Replacing side chains in a minibinder against a Mut7-C protein

A tryptophan on a target helix, with leucines and an alanine from the binder gathered around it, is the landmark of this site. The target is a Mut7-C RNAse domain-containing protein from Nitrososphaerota, and the minibinder has 79 residues. Every structure and binding outcome here is computed, and none is measured.

Target sequence: MRRGASREPKFLTDSMHGKLTRWLRMLGYDTIYYPREDDEIVQKAYEEGRIVLTSDTELYKRILSMGGQSILLPLSGTENQLSHIAIHLMGEYGISYDDFLAVKFRLCSLCNGQLQPSSNKRWKCGSCGQEYWVGGHWKNITRTLERVRKLVEDLSKG

Starting binder: NSSFVENNLLVVQMRQAAIMFVEEAAETGDPEQARENLEELIEEAREIYEEFGLTEEQFEEGAEIVRREFEERLEEVFQ

The binder's second and third helices meet that tryptophan, Trp138. Replacements are always in the binder, and their contact partners are always in the target. Each mutant is built on and compared with the current lead, initially the starting binder, and takes its place only after a predicted gain.

Q: On helix 2, Leu10 touches Trp138, Glu23 pairs with Arg106, Glu24 hydrogen-bonds to Trp123 and the Lys121 backbone, and Glu27 meets Pro117. What does Leu10Tyr/Glu23Asp/Glu24Asp/Glu27Met do?

A: It brings a large predicted loss. The binder cannot be placed reliably. The aspartates may fall short of their partners, though any of the four replacements could be responsible.

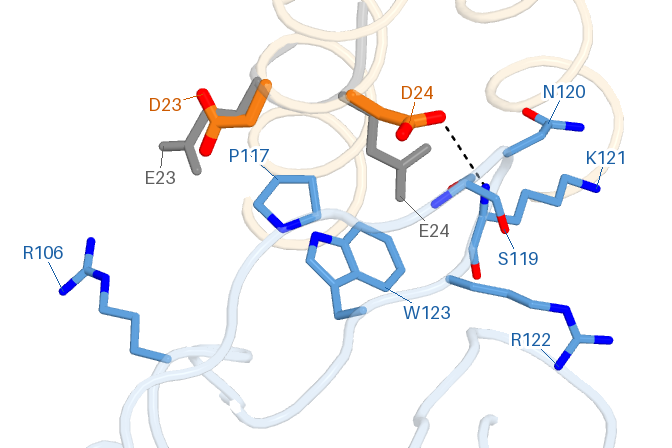
Glu24Asp and Glu23Asp near target Arg106, Lys121 and Trp123, with old side chains gray, new ones orange and target residues blue. Throughout, dashed lines are the polar contacts of just the one model drawn; the text goes by what most predictions agree on, which may be fewer bonds.

Q: Gln16, on helix 2, rests against Ala102 in a target loop. How does Gln16Ser fare?

A: It is predicted to boost binding and becomes the current lead. Ser16 hydrogen-bonds to the Val103 backbone, and binder Val12 now touches Ala102. A short hydroxyl side chain probably lets the helix settle against the loop.

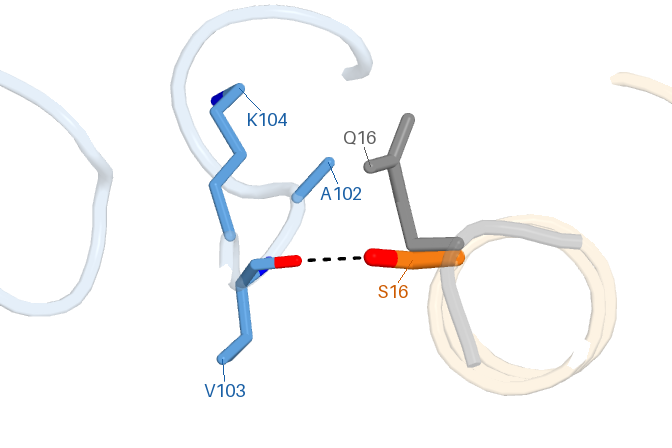
Gln16Ser beside target Ala102, Val103 and Lys104.

Q: Along helix 2, Gln13 bonds to the Leu101 and Val103 backbones and touches Ala102, Trp138 and Thr142. Met20 lies against Phe105 and Trp123, while Thr28 has no regular partner. What comes of Gln13Asn/Met20Ala/Thr28Phe?

A: This is a better predicted binder, and all three replacements are carried forward. Asn13 keeps just the backbone bonds, Ala20 touches Trp123, and Phe28 covers Pro117, Ser118 and Ser119. Binder Asn7, Leu9 and Val12 also reach Asp98. The aromatic ring and a closer fit may both help, but neither is isolated.

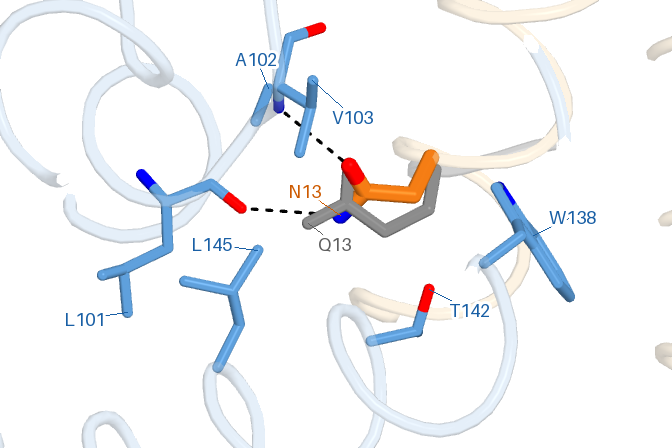
Gln13Asn among target Leu101, Val103, Trp138 and Thr142.

Q: Glu6, on helix 1, makes no lasting target contact. What follows from Glu6Arg?

A: Predicted binding is essentially unchanged, and the current lead stays. Arg6 finds no partner either, which probably explains the indifference.

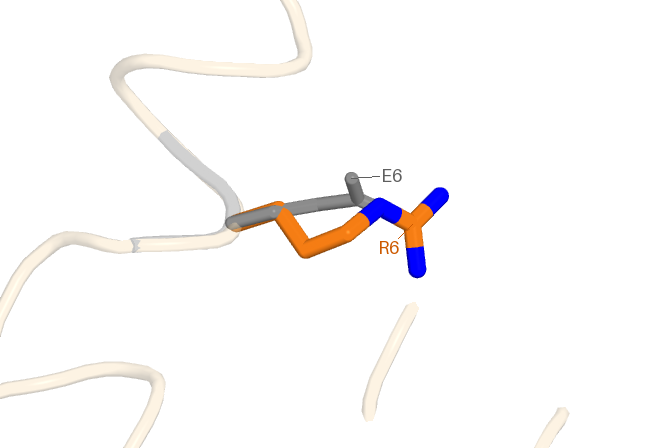
Glu6Arg, with no target residue close enough to draw.

Q: Asn13 bonds to the Leu101 and Val103 backbones, and Glu24 to Trp123 and the Lys121 backbone. Glu44 on helix 3 touches Lys139, and Val77 on helix 4 has no partner. What about Asn13Thr/Glu24Gln/Glu44Asp/Val77Ala?

A: The mutant is far less likely to bind, by the model. Thr13 touches Trp138 but loses its backbone bonds. Gln24 leaves Trp123 and bonds to the Ser119, Lys121 and Arg122 backbones, while Asp44 bonds to Trp138. The new hydrogen bonds apparently cannot make up for those surrendered.

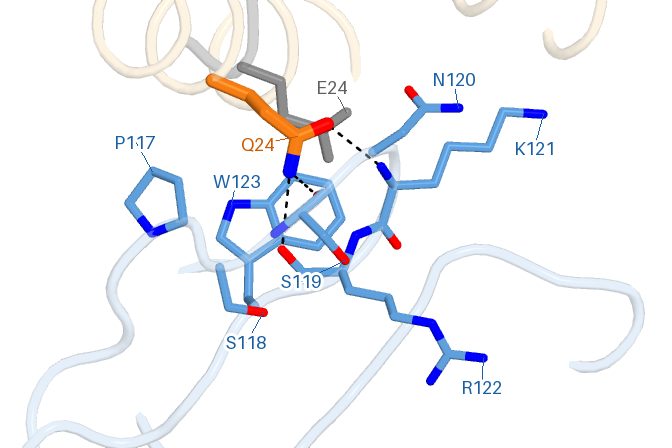
Glu24Gln beside the target stretch from Pro117 to Trp123.

Q: Arg68, on helix 4, has no consistent partner. How does Arg68Glu do?

A: The prediction holds level, and the mutant is not adopted. Glu68 also stays clear of the target, so its charge seems to matter little.

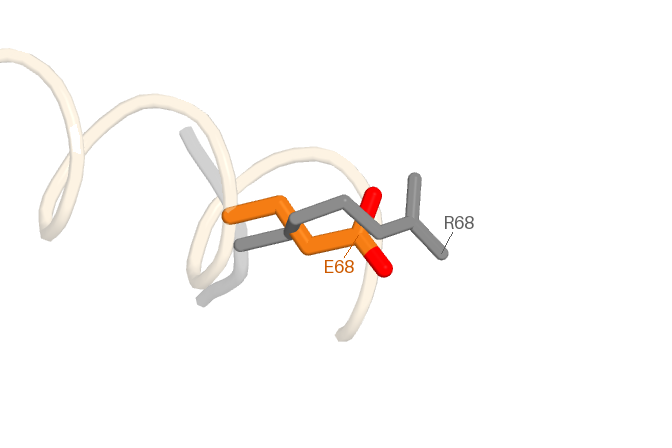
Arg68Glu, with no target residue in drawing range.

Q: Glu72, also on helix 4, lies outside the interface. What of the opposite reversal, Glu72Arg?

A: Predicted binding is about the same, leaving the current lead in place. Arg72 forms no lasting contact, presumably being too far away.

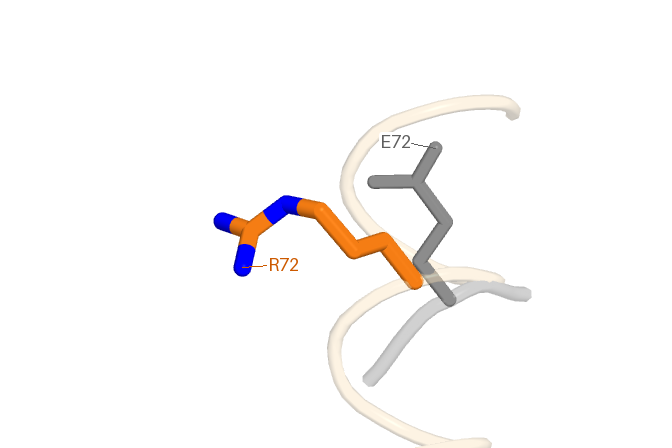
Glu72Arg, with no target residue near enough to show.

Q: Leu9 on helix 2 sits among Asp98, Leu101, Leu145 and Arg149. Phe28 covers Pro117 through Ser119, and Glu51 on helix 3 forms a salt bridge with Arg143. What happens with Leu9Ala/Phe28Trp/Glu51Ser?

A: It is predicted to diminish binding greatly. No dependable arrangement emerges. Lost hydrophobic packing, a lost charge pair or an oversized ring could each contribute.

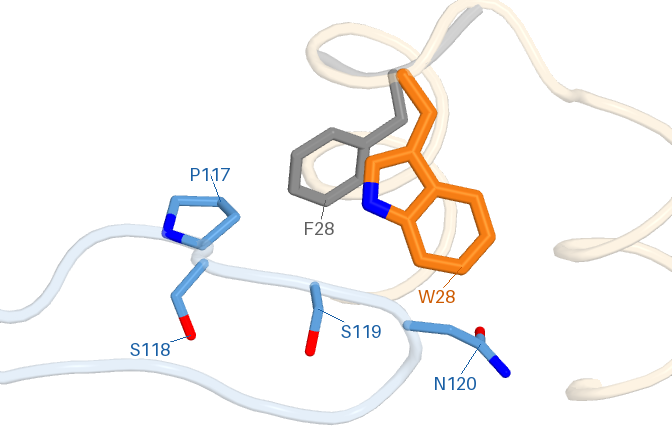
Phe28Trp, laid onto the current lead's pose, beside target Pro117 through Asn120.

Q: On helix 2, Ala17 only grazes Val134 and Trp138, and Glu27 brushes Pro117. Glu36 on helix 3 and Arg68 lack partners. How does Ala17Ile/Glu27Ala/Glu36Gln/Arg68Glu compare?

A: It gives a predicted gain and becomes the current lead. Ile17 nestles against Phe105 and Trp138, Ala27 sits on Pro117, and binder Glu44 gains a hydrogen bond to Trp138. Filling hydrophobic space beside the aromatic rings is a plausible reason, although only the neutral Arg68Glu has been tried alone.

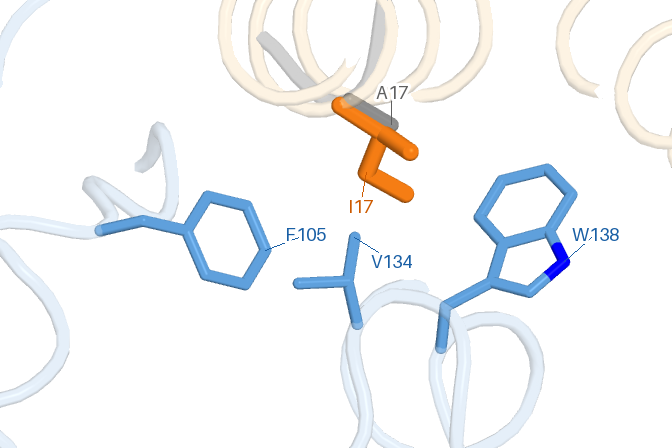
Ala17Ile among target Phe105, Val134 and Trp138.

Q: Ser16 bonds to the Val103 backbone, Ala20 touches Phe105 and Trp123, and Glu24 bonds to Lys121 and Trp123. Where does Ser16Arg/Ala20Phe/Glu24Ile land?

A: It is a far poorer predicted binder. Arg16 and Phe20 reach Lys104, and Ile24 leans on Lys121 and Trp123, but the hydrogen bonds from positions 16 and 24 vanish. Added bulk seems a poor substitute for them.

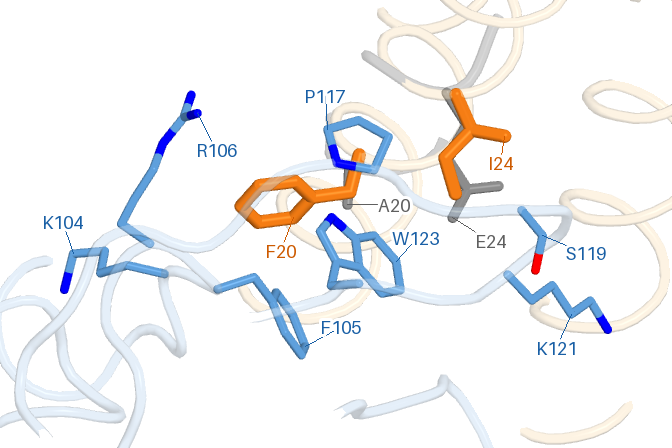
Glu24Ile and Ala20Phe near target Lys104, Phe105, Lys121 and Trp123.

Q: Glu23 now lies against Trp123. What does Glu23Ala do alone?

A: The predicted loss is large. Ala23 merely skims Pro117, binder Glu24 loses its hydrogen bond to Trp123, and binder Met14 leaves Trp138. The long glutamate may brace Trp123 and so steady the wider interface.

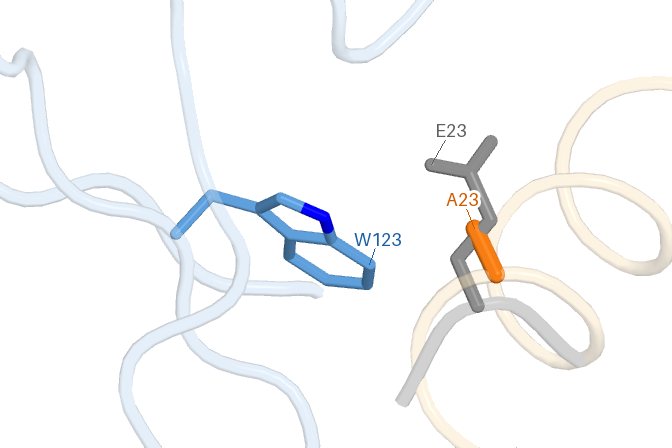
Glu23Ala beside target Trp123.

Q: Val12 touches Asp98 and Ala102, and Asn13 holds the Leu101 and Val103 backbones. On helix 3, Asn37 bonds to Asn120 and touches Lys121, while Tyr49 has no partner. What of Val12Ala/Asn13Thr/Asn37Asp/Tyr49His?

A: By the model, it is less likely to bind. Ala12 keeps only Asp98, Asp37 keeps only Lys121, and Thr13 again trades its backbone bonds for Trp138. The missing hydrogen bonds are a likely cause.

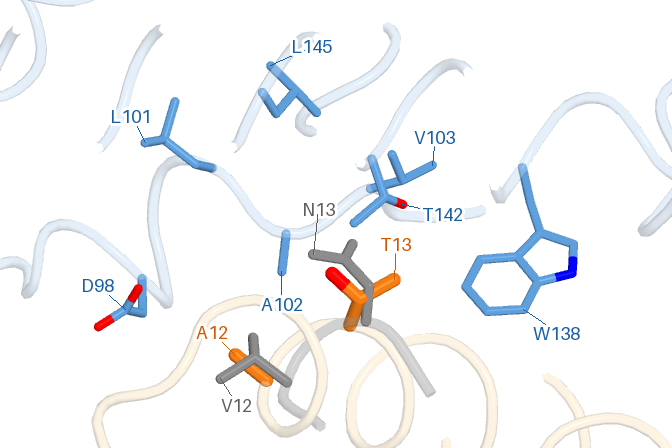
Asn13Thr and Val12Ala near target Asp98, Leu101, Val103 and Trp138.

Q: Glu24 touches Pro117 and bonds to Trp123 and the Lys121 backbone. How does Glu24Lys fare?

A: This replacement is predicted to diminish binding. Lys24 bonds instead to the Ser119 and Arg122 backbones and still touches Trp123. Lysine cannot accept hydrogen bonds as a carboxylate does, which probably makes it a poorer match here.

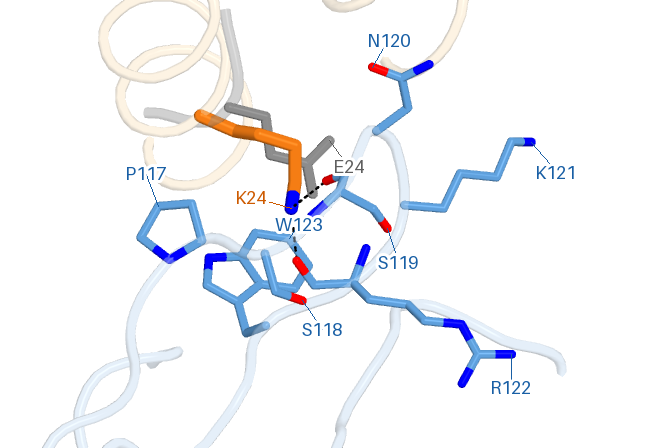
Glu24Lys among target Ser119, Lys121, Arg122 and Trp123.

Q: Glu23 rests on Trp123, Phe28 on Pro117 through Ser119, and Ala45 of helix 3 on Trp138. What comes of Glu23Asn/Phe28Ile/Ala45Asp?

A: A large predicted loss follows, with no trustworthy placement of the binder. Shortening position 23 appears costly even alone, and a charge pressed against Trp138 may add to the damage.

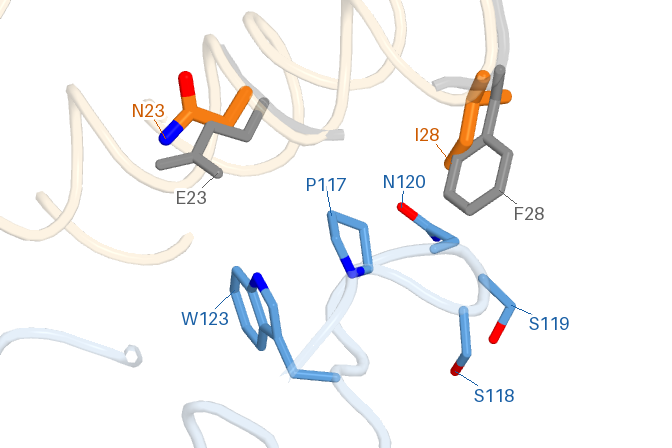
Phe28Ile and Glu23Asn near target Pro117, Ser119 and Trp123.

Q: Asn13 bonds to the target backbone, Ile17 meets Phe105 and Trp138, and Phe52 on helix 3 covers Thr142, Arg143 and Glu146. What about Asn13Lys/Ile17Val/Phe52Glu?

A: This is a much poorer predicted binder. The complex is too uncertain to show why. Lysine may not fit asparagine's place, and Glu52 could repel target Glu146.

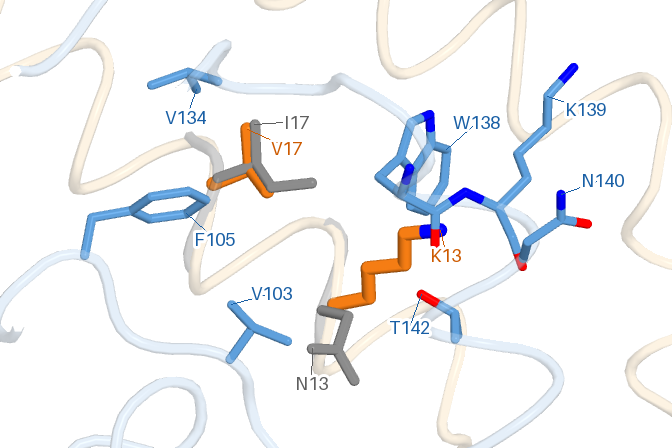
Asn13Lys and Ile17Val, laid onto the current lead's pose, near target Val103, Phe105 and Trp138.

Q: Asn13 holds Leu101 and Val103, while on helix 3 Gln33 touches Asn120 and Leu41 touches Trp138. How does Asn13Ala/Gln33Pro/Leu41Phe compare?

A: It is predicted to diminish binding sharply. Ala13 touches only Thr142, Pro33 loses contact, and Phe41 meets Val134 and Trp138. The lost backbone bonds are again suspect, and proline may disturb the helix.

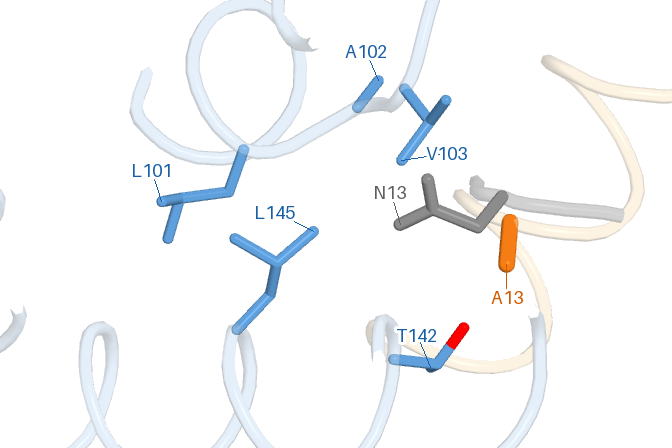
Asn13Ala among target Leu101, Val103 and Thr142.

Q: On helix 3, Asn37 bonds to Asn120, Glu44 bonds to Trp138, and Glu47 pairs with Lys139. What does Asn37Asp/Glu44Ile/Glu47Asp do?

A: The result is a predicted loss. Asp47 keeps the salt bridge and Ile44 touches Gly135, Trp138 and Lys139, but the hydrogen bonds to Asn120 and Trp138 disappear, probably outweighing the extra packing.

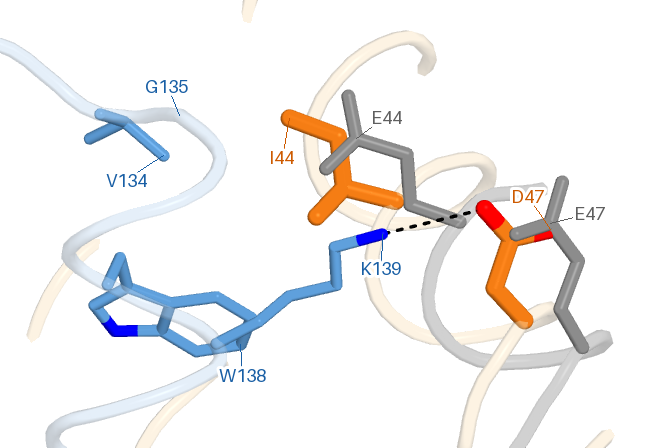
Glu44Ile and Glu47Asp near target Gly135, Trp138 and Lys139.

The best design overall carries Gln13Asn/Gln16Ser/Ala17Ile/Met20Ala/Glu27Ala/Thr28Phe/Glu36Gln/Arg68Glu. It is a far better predicted binder than the start, with a confidently modelled interface.

Final binder: NSSFVENNLLVVNMRSIAIAFVEEAAAFGDPEQARQNLEELIEEAREIYEEFGLTEEQFEEGAEIVREEFEERLEEVFQ

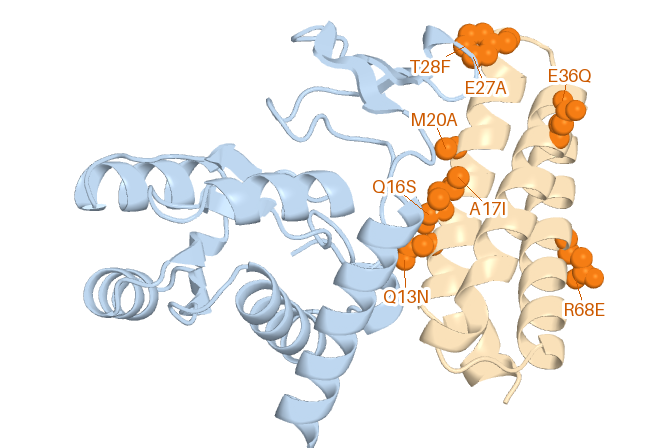
The final complex, with the target pale blue, the binder pale orange and side chains that differ from the start as orange spheres.

The predictions favor an interface carried by binder helices 2 and 3. Short polar side chains, Asn13 and Ser16, hydrogen-bond to the target backbone around Val103. Hydrophobic Leu9 meets target Leu101 and Leu145, while binder Leu10, Ile17, Leu41 and Ala45 surround Trp138. Near target Trp123, the favored binder has a small Ala20 and glutamates at 23 and 24, with Ala27 and the Phe28 ring against Pro117. Binder Asn37 and Glu44 add hydrogen bonds, and Glu40, Glu47 and Glu51 pair with target Lys121, Lys139 and Arg143.

The evidence is cleanest for binder Ser16, Glu23 and Glu24, each tested alone. The predictions argue against shortening Glu23, reversing the charge of Glu24, giving up the backbone bonds of Asn13, or trading hydrogen bonds for bulk. Charge reversals at binder positions 6, 68 and 72, away from the interface, make little predicted difference.